Engineer: The target is a MarR family transcriptional regulator from Pseudoalteromonas, possibly just one domain of it, and the starting design is a 93-residue minibinder.

Target: MTLKKQIAELGGRSLSHESALFTIYNHPNETIDVLSKVLGLTHSGAVRLINTLEKEELVERRKSVKDARSVVLYVTDKGSQRVKRVLNSRETAPLKY

Starting design: MFDKIAKTLEKLLKSGDGSFVREAFKIIKAVLREIAEDESLSEKEARKILSDFFSVLSKVYGKAAKRKKKGDPYRYAFNAFEEFFLSLAERNQ

Folding the sequences together gives this model.
């Protein structure tokens, strides 16, 4: 079950799900159309992915300040914490003092 | 071990076209599937190969991001992939 199942899940849905979250975290205030292109998804695939992230409360839709007809994406506080948790293996704080 | 794959991915990501980004993901997924299905690999061997692959992917996306101007959405997406794959490499060490 272990490593091989983890690899299969990463190659399936998990790669797109996590990479989308990291992308929105690094560059918020972008439309779903832009994100579909940079993530290599169809538009409908991107919409479904964002709906899932929003249902999990990791991402939220907002109206664009520059164009109120446009919807843009932001990471929530919960989404930011999840990104930081994934990155914690790269952060080393000295245990002293 | 991943030199040819890295060069192929670098070429695909150079354009910044969404269809080429999608093709790069297909290659990444195929390599992952091949590692997962290789019955001859122990868990330790598979983790080492994965760590090396993810390190190569991190470098590939880092290079691709540097080719993009600040403000280009592809730059930030490629930096995000760079960081994501680096964290995966470290988890498998």
């Amino acid at each position: 079950m272990t490593l091989k199942k983890q690899i299969a899940e990463l190659g399936g849905r998990s790669l797109s799900h996590e990479s989308a979250l990291f992308t929105i975290y690094n560059h918020p205030n972008e439309t779903i159309d832009v994100l579909s292109k940079v993530l290599g998804l169809t538009h409908s695939g991107a919409v479904r992915l964002i709906n899932t992230l929003e249902k999990e409360e990791l991402v939220e839709r907002r109206k664009s300040v520059k164009d109120a007809r446009s919807v843009v994406l932001y990471v929530t506080d919960k989404g930011s914490q999840r990104v930081k948790r994934v990155l914690n293996s790269r952060e080393t704080a000295p245990l002293k003092y | 071990m991943f030199d040819k794959i890295a060069k192929t991915l670098e070429k695909l990501l150079k354009s910044g076209d969404g269809s080429f980004v999608r093709e790069a993901f297909k290659i990444i997924k195929a390599v992952l599937r091949e590692i997962a299905e290789d019955e001859s690999l122990s868990e330790k061997e598979a983790r080492k190969i994965l760590s090396d692959f993810f390190s190569v992917l991190s470098k590939v996306y880092g290079k691709a991001a540097k080719r993009k101007k600040k403000g280009d959405p592809y730059r930030y997406a490629f930096n995000a992939f760079e960081e994501f794959f680096l964290s995966l490499a470290e988890r498998n060490q």

How does the binder sit?

Analyst: All the structures and binding outcomes here are computational predictions, and none has been measured. The binder mainly uses its second and fourth helices. On helix 2, Val21, Phe25, Lys29, Leu32 and Ala36 cover target Leu39, Leu15, Gly11, Leu10 and Ile7. On helix 4, Tyr74, Ala77, Phe81 and Phe84 meet target Lys37, Val38, Ser19 and Phe22. Helix 3 reaches target Leu3 and Ile7. The interface is largely nonpolar, with hydrogen bonds at its edges.

Engineer: Take that as the reference. What does Lys29→Pro do in the binder?

Analyst: Computed binding goes down. Lys29 lies against target Gly11 and Leu15, whereas the variant has no reliable placement. Proline lacks a backbone NH for helical hydrogen bonding, so it probably distorts helix 2 as well as removing a long side chain.

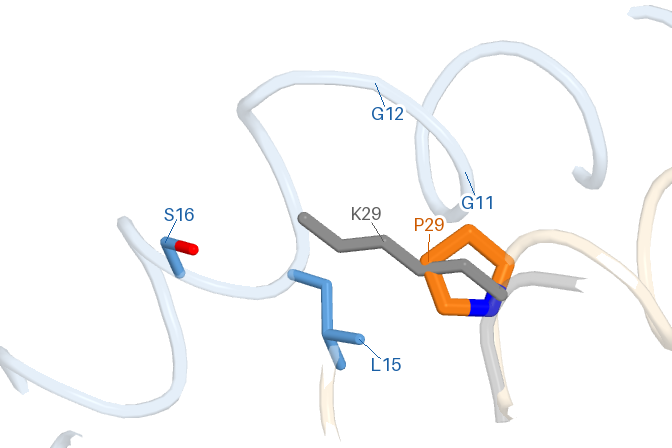
Binder Lys29→Pro beside target Gly11, Gly12, Leu15 and Ser16, with the old side chain gray, the new one orange and target residues blue. Only one of the repeated predictions is pictured each time, with dashes for its possible hydrogen bonds; the text goes by what most predictions agree on, which may be fewer bonds.

Engineer: What about Tyr74→Met, Phe81→Trp and Arg91→Val together?

Analyst: That variant scores below the reference. In helix 4, Tyr74 rests on target Lys37 and Val38, Phe81 meets target Ser19 and Leu39, and Arg91 only grazes the target. The new pose is uncertain. Tryptophan may be too bulky, or the tyrosine ring may be missed, but the three effects can't be separated.

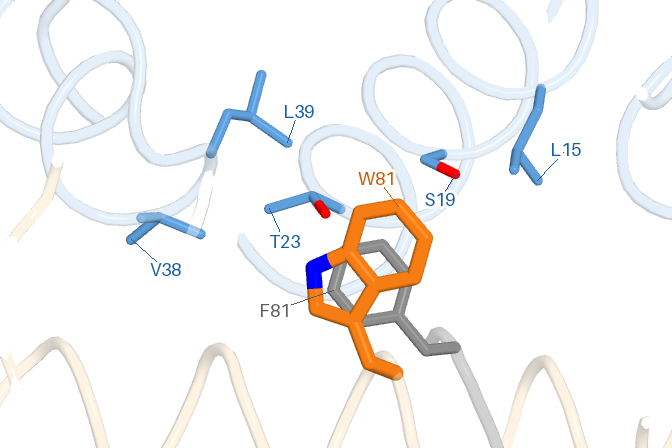
Binder Phe81→Trp with target Leu15, Ser19, Thr23, Val38 and Leu39.

Engineer: And Glu90→Gln?

Analyst: It is far less likely to bind, by the model. Glu90, late in helix 4, hydrogen-bonds to target Ser89, and with glutamine no convincing complex emerges. The starting pose may be sensitive to that bond, though glutamine can also form hydrogen bonds, so the size of the drop is unexplained.

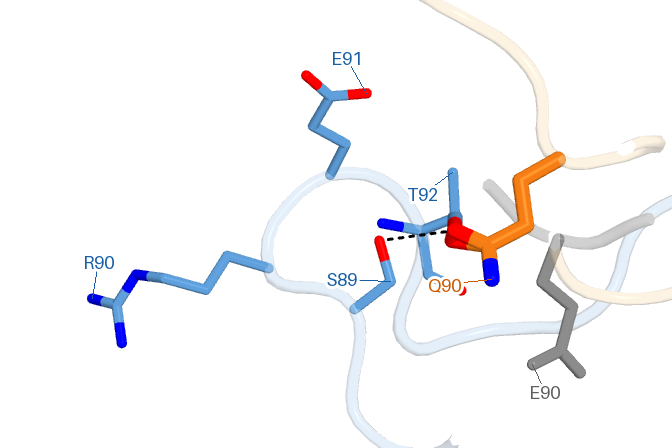
Binder Glu90→Gln with target Ser89, Arg90, Glu91 and Thr92.

Engineer: How does Leu32→Tyr fare?

Analyst: It scores below the reference. Leu32 on helix 2 fits against target Ile7 and Leu10, and the variant's position is unresolved. A longer, rigid ring with a polar tip probably suits that aliphatic patch less well.

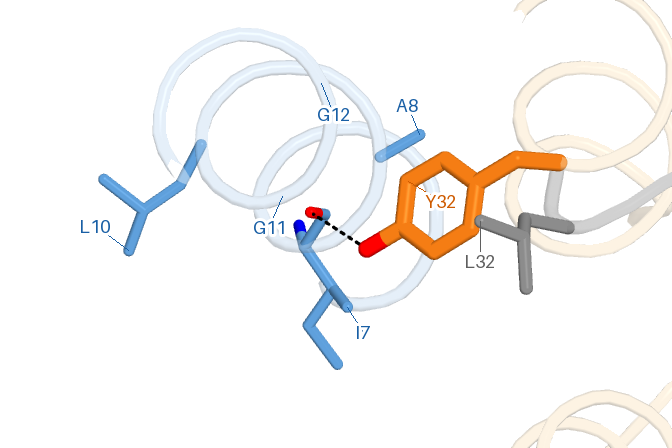
Binder Leu32→Tyr with target Ile7, Ala8, Leu10, Gly11 and Gly12.

Engineer: Suppose Leu88→Glu.

Analyst: Computed binding falls sharply. Leu88 on helix 4 touches target Leu10, while the glutamate variant finds no dependable pose. The likely cost is putting a charge, which prefers water, against a nonpolar surface.

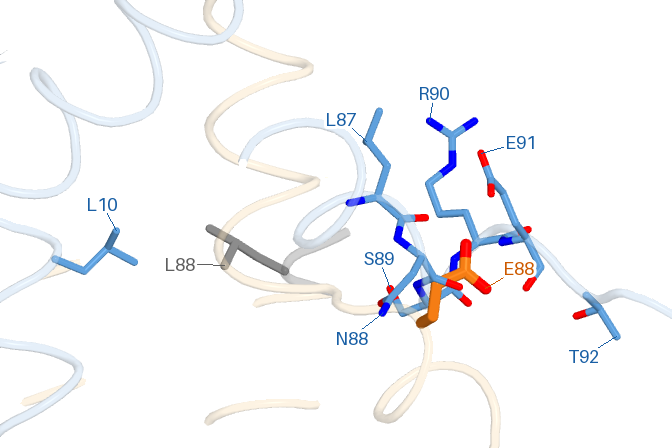
Binder Leu88→Glu, laid onto the earlier design's pose, with target Leu10 and Leu87 through Thr92.

Engineer: What happens with Ile28→Leu?

Analyst: The variant scores far below the reference. Ile28 only brushes target Leu15, and with leucine the docking becomes uncertain. So light a contact doesn't explain the loss. Moving the side chain's branch point may disturb how helix 2 packs within the binder.

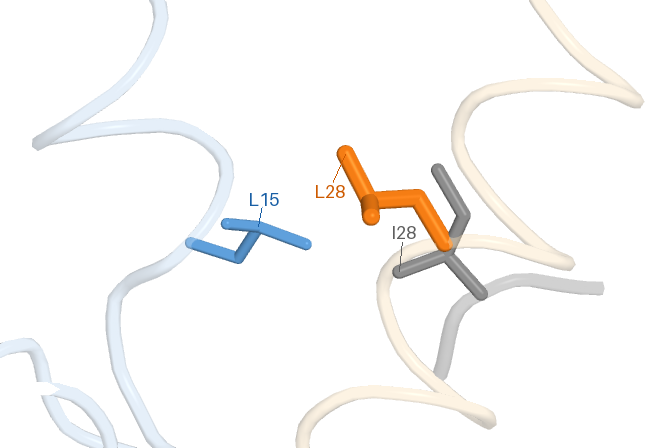
Binder Ile28→Leu with target Leu15.

Engineer: And Arg22→Phe?

Analyst: By the model, it is much less likely to bind. Arg22 on helix 2 lies against the target's loop residue Gly40 and hydrogen-bonds to its backbone. The variant can't be placed with confidence. A phenyl ring has no donor to offer, so it is plausibly a poor partner for exposed backbone.

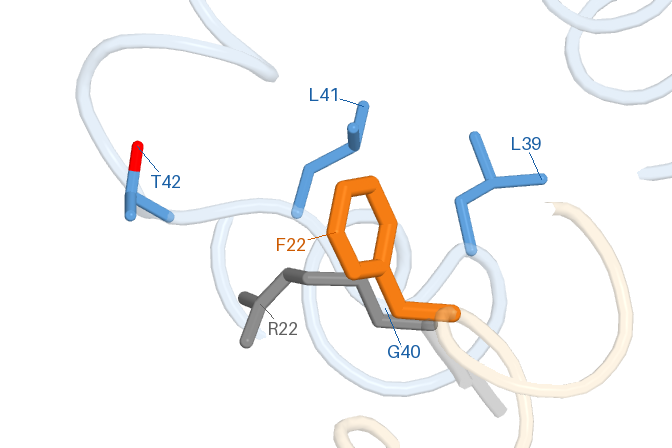
Binder Arg22→Phe with target Leu39, Gly40, Leu41 and Thr42.

Engineer: What does Glu82→Gln do?

Analyst: Computed binding goes up by a large margin, making this the new reference. Neither residue at this helix 4 position has a lasting contact with the target. Elsewhere, binder Val21 gains target Val38, and binder Leu50 loses target Leu3. Those small changes don't account for the gain. Removing a negative charge may help indirectly, through the binder's own fold or its electrostatics.

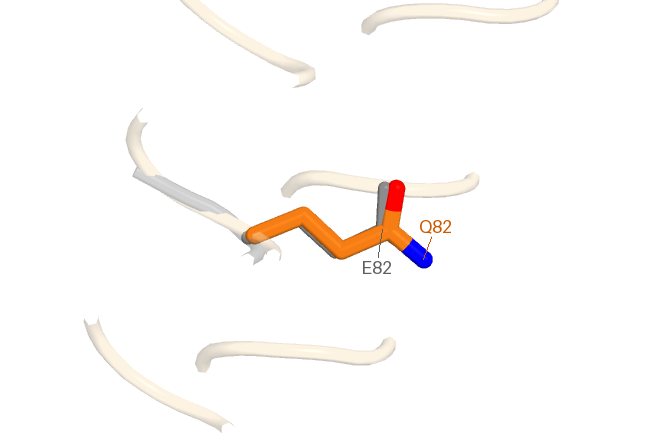
Binder Glu82→Gln, with no target residue near enough to draw.

Engineer: With Gln82 carried forward, what about Phe54→Met?

Analyst: It scores far below the reference. Phe54 on helix 3 packs against target Leu10, which methionine hardly reaches. The binder shifts, gaining contacts with target Ala8 and Lys4 but losing others, including Tyr76's backbone hydrogen bond to target Asn26. The rigid ring may support the binder's helices in a way that flexible methionine doesn't.

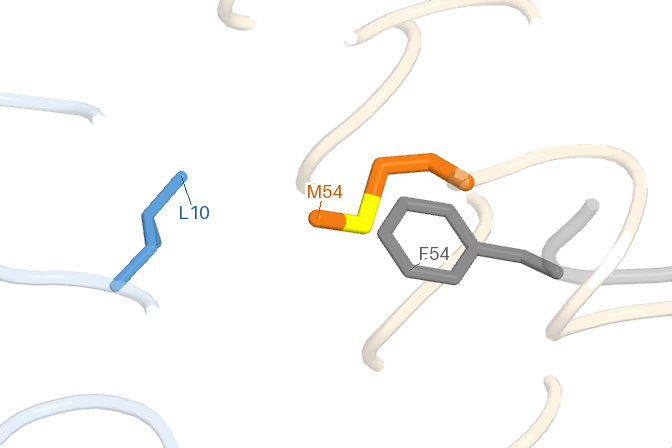
Binder Phe54→Met with target Leu10.

Engineer: And Lys29→Arg?

Analyst: Computed binding is essentially unchanged, so the reference stays. Arginine keeps lysine's packing on target Gly11 and Leu15, and adds hydrogen bonds to target Ser16 and the backbone of Gly11 and Gly12. These may do little more than replace bonds to water.

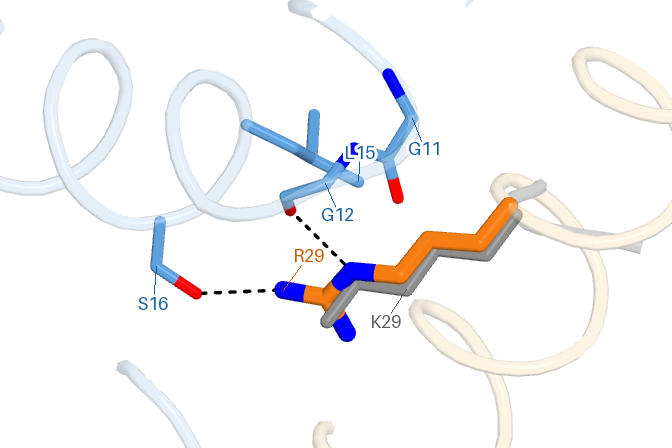
Binder Lys29→Arg with target Gly11, Gly12, Leu15 and Ser16.

Engineer: How about Leu86→Ile?

Analyst: The model makes it far less likely to bind. In the reference, Leu86 leans on target Arg90, but the variant has no well-defined pose. Isoleucine branches next to the backbone, which could suit helix 4 less well or prevent the same fit.

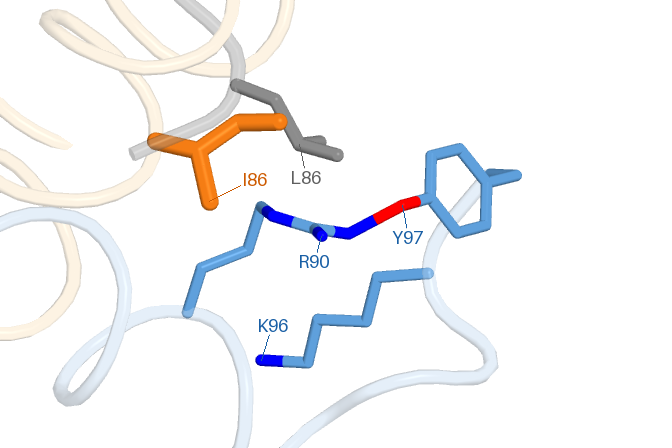
Binder Leu86→Ile, laid onto the earlier design's pose, with target Arg90, Lys96 and Tyr97.

Engineer: Take Glu39→Ser, Glu43→Asp and Phe84→Trp together.

Analyst: Computed binding drops steeply. Binder position 39, in a loop, still skims target Lys4, and position 43 on helix 3 still meets target Leu3. Trp84 keeps the phenylalanine's contacts with target Glu18 and Phe22 and adds Leu10 and Leu15. However, binder Val21 loses target Val38, and binder Tyr76 loses its bond to target Asn26. The bigger ring might push the partners apart, but no mutation is isolated.

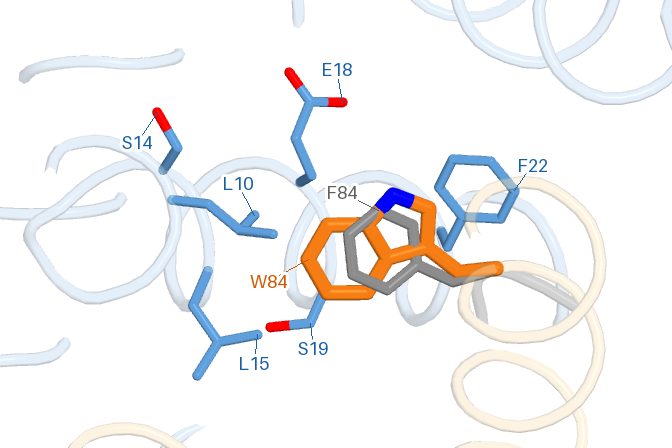
Binder Phe84→Trp with target Leu10, Ser14, Leu15, Glu18, Ser19 and Phe22.

Engineer: What about Asp38→Glu?

Analyst: It scores below the reference. Asp38, in the loop after helix 2, makes a backbone hydrogen bond with target Lys4, while glutamate holds no steady contact. The charge is the same, so the shorter side chain probably helps shape the loop for that bond.

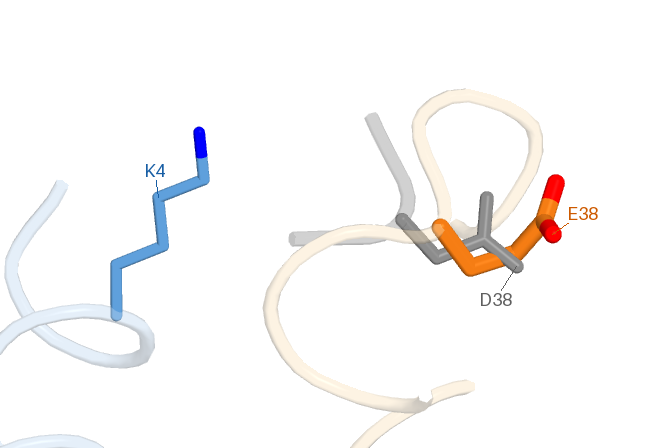
Binder Asp38→Glu with target Lys4.

Engineer: And Phe81→Ser, Glu90→Lys and Arg91→Val in one variant?

Analyst: This scores above the reference and replaces it. Along helix 4, Ser81 gives up the ring's contacts with target Ser19 and Leu39 and only grazes Val38. Lys90 leaves target Arg90, where the glutamate rested. Val91 settles on target Leu87, whereas the arginine just brushed Val86 and Ser89.

The pose shifts: binder Phe25 gains target Ser16 and binder Arg33 bonds to the backbone of target Gly11, while binder Phe54 leaves target Leu10. A smaller residue at 81 may permit this reseating, and valine suits a leucine partner. Still, none can be credited alone, and Arg91→Val also appeared in the earlier triple that scored lower.

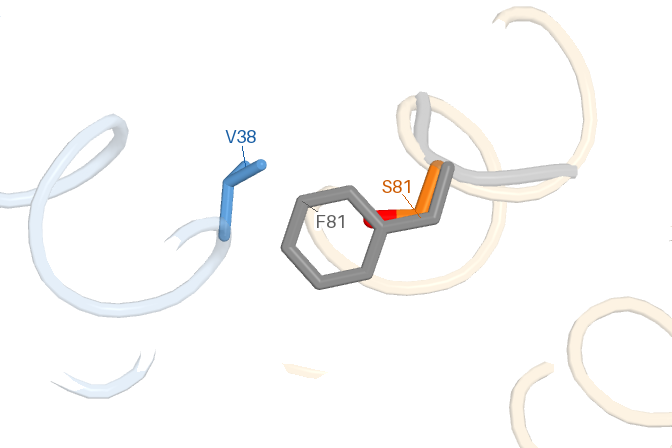
Binder Phe81→Ser with target Val38, the old binder laid onto the new pose.

Engineer: On this four-mutation reference, what does Lys29→Arg do?

Analyst: The two score about level, and lysine stays. Arginine again covers target Gly11 and Leu15 and adds a hydrogen bond to Ser16, while binder Phe25 trades target Ser16 for Ser19. The long stem shared by lysine and arginine seems to matter more than the tip.

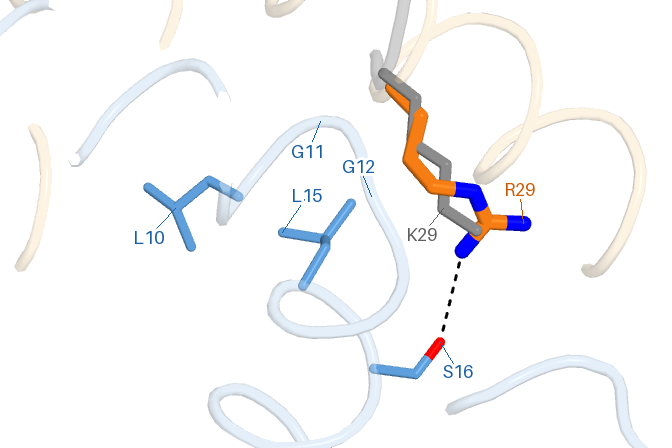
Binder Lys29→Arg with target Leu10, Gly11, Gly12, Leu15 and Ser16.

Engineer: How does Ala36→Leu compare?

Analyst: It is less likely to bind, by the model. Ala36, late in helix 2, sits against target Ile7 and Ala8, but leucine keeps only Ile7. Two hydrogen bonds also disappear, from binder Arg33 to target Gly11 and from binder Leu41 to target Lys4. The extra bulk probably holds the helices apart.

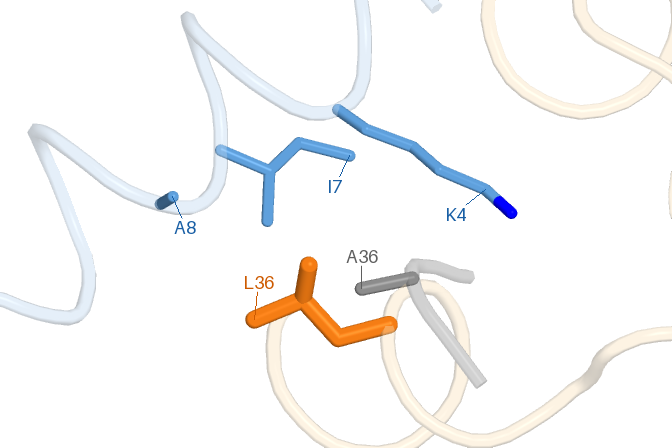
Binder Ala36→Leu with target Lys4, Ile7 and Ala8.

Engineer: What about Tyr76→Arg, Ala80→Ser and Phe84→Leu?

Analyst: Together they lower computed binding. Tyr76 packs against and hydrogen-bonds to target His27 and Glu30, whereas arginine keeps only the His27 packing. Ser80 turns alanine's glancing contacts into packing on target Phe22 and a bond to Asn26. Leu84 retains target Glu18, Ser19 and Phe22 but loses Leu15. On helix 2, Lys29 gains hydrogen bonds but also loses target Leu15. Removing two rings from helix 4 may outweigh the new bonds, though the mutations' shares are unknown.

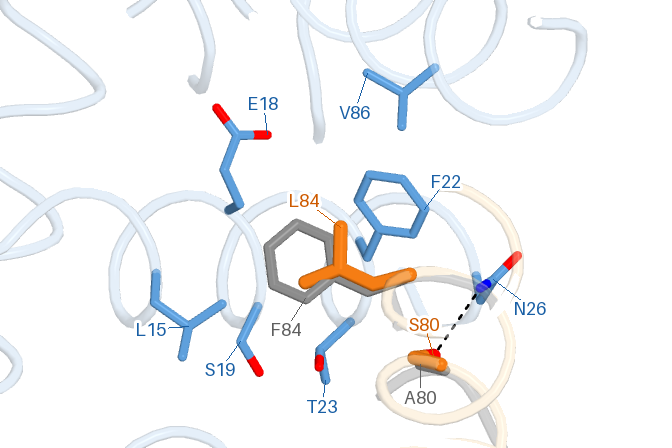
Binder Phe84→Leu and Ala80→Ser with target Leu15, Glu18, Ser19, Phe22, Thr23 and Asn26, the old binder laid onto the new pose.

Engineer: And Ala36→Leu combined with Tyr61→Phe and Val91→Gln?

Analyst: The combination scores below the reference. Leu36 touches target Lys4 and Ile7, again losing Ala8. Position 61 on helix 3 has no stable target contact with either ring. Gln91 keeps valine's packing on target Leu87 and adds a bond to its backbone, but helix 2 loses contacts with target Gly11, Leu39 and Gly40. Ala36→Leu lowers computed binding alone, so it is the natural suspect; the other two effects remain unclear.

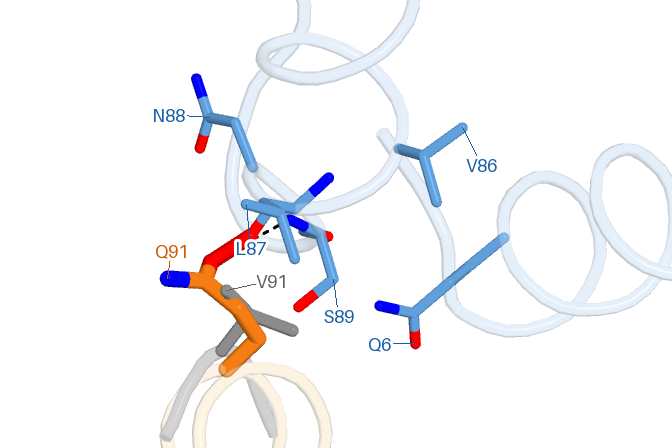
Binder Val91→Gln with target Gln6, Val86, Leu87, Asn88 and Ser89.

Engineer: What does Phe25→His do?

Analyst: Computed binding goes down. Phe25 on helix 2 spans target Leu15, Ser16 and Leu39, while histidine reaches only Leu15. The binder moves, gaining contacts with target Leu10 and Val34 but losing Arg33's bond to target Gly11. A smaller, polar ring probably bridges the two leucines less well.

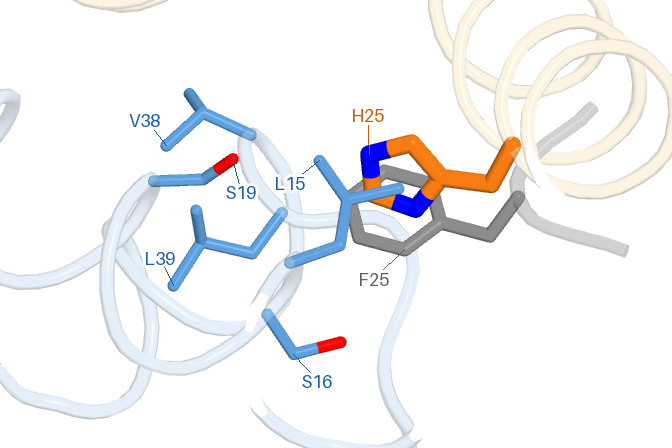
Binder Phe25→His with target Leu15, Ser16, Ser19, Val38 and Leu39.

Engineer: Which design comes out best overall?

Analyst: The one carrying Phe81→Ser, Glu82→Gln, Glu90→Lys and Arg91→Val. It scores far above the start, and its interface is predicted with confidence.

Final design: MFDKIAKTLEKLLKSGDGSFVREAFKIIKAVLREIAEDESLSEKEARKILSDFFSVLSKVYGKAAKRKKKGDPYRYAFNASQEFFLSLAKVNQ

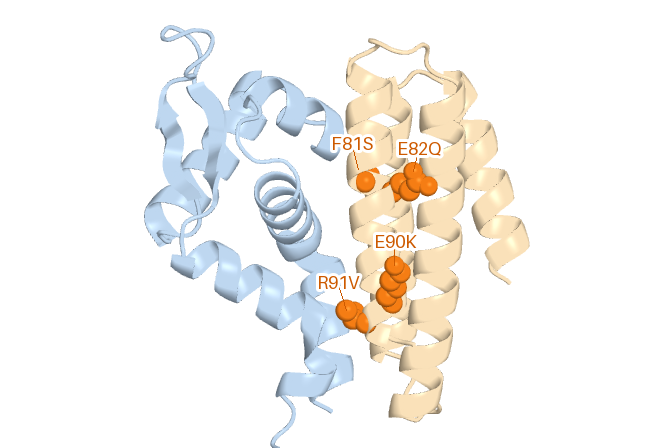
The whole final complex, with the target pale blue, the binder pale orange and the side chains that differ from the start as orange spheres.

Engineer: So what does this target want from a binder?

Analyst: The predictions favor close, mostly nonpolar packing from two helices. On binder helix 2, that means Phe25 across target Leu15 and Leu39, lysine or arginine at 29 over target Gly11, Leu32 on target Ile7 and Leu10, and a small Ala36 against target Ala8. At the edges, they favor Arg22 beside target Gly40 and Asp38 by target Lys4.

On helix 4, the best design places Tyr76 at target His27 and Glu30, Phe84 between target Leu15 and Phe22, and Val91 on target Leu87. Those choices, like Ser81 and Lys90, were only varied in combination. The clearest single predicted gain is neutral glutamine at 82, outside the interface.

The predictions disfavor proline within helix 2, extra bulk at 32 or 36, a polar ring at 25 and a negative charge at 88. Even mild substitutions for binder Ile28, Phe54 and Leu86 cost heavily in the designs where they were tried. Extra hydrogen bonds alone bring no clear computed gain, so preserving the nonpolar fit comes first.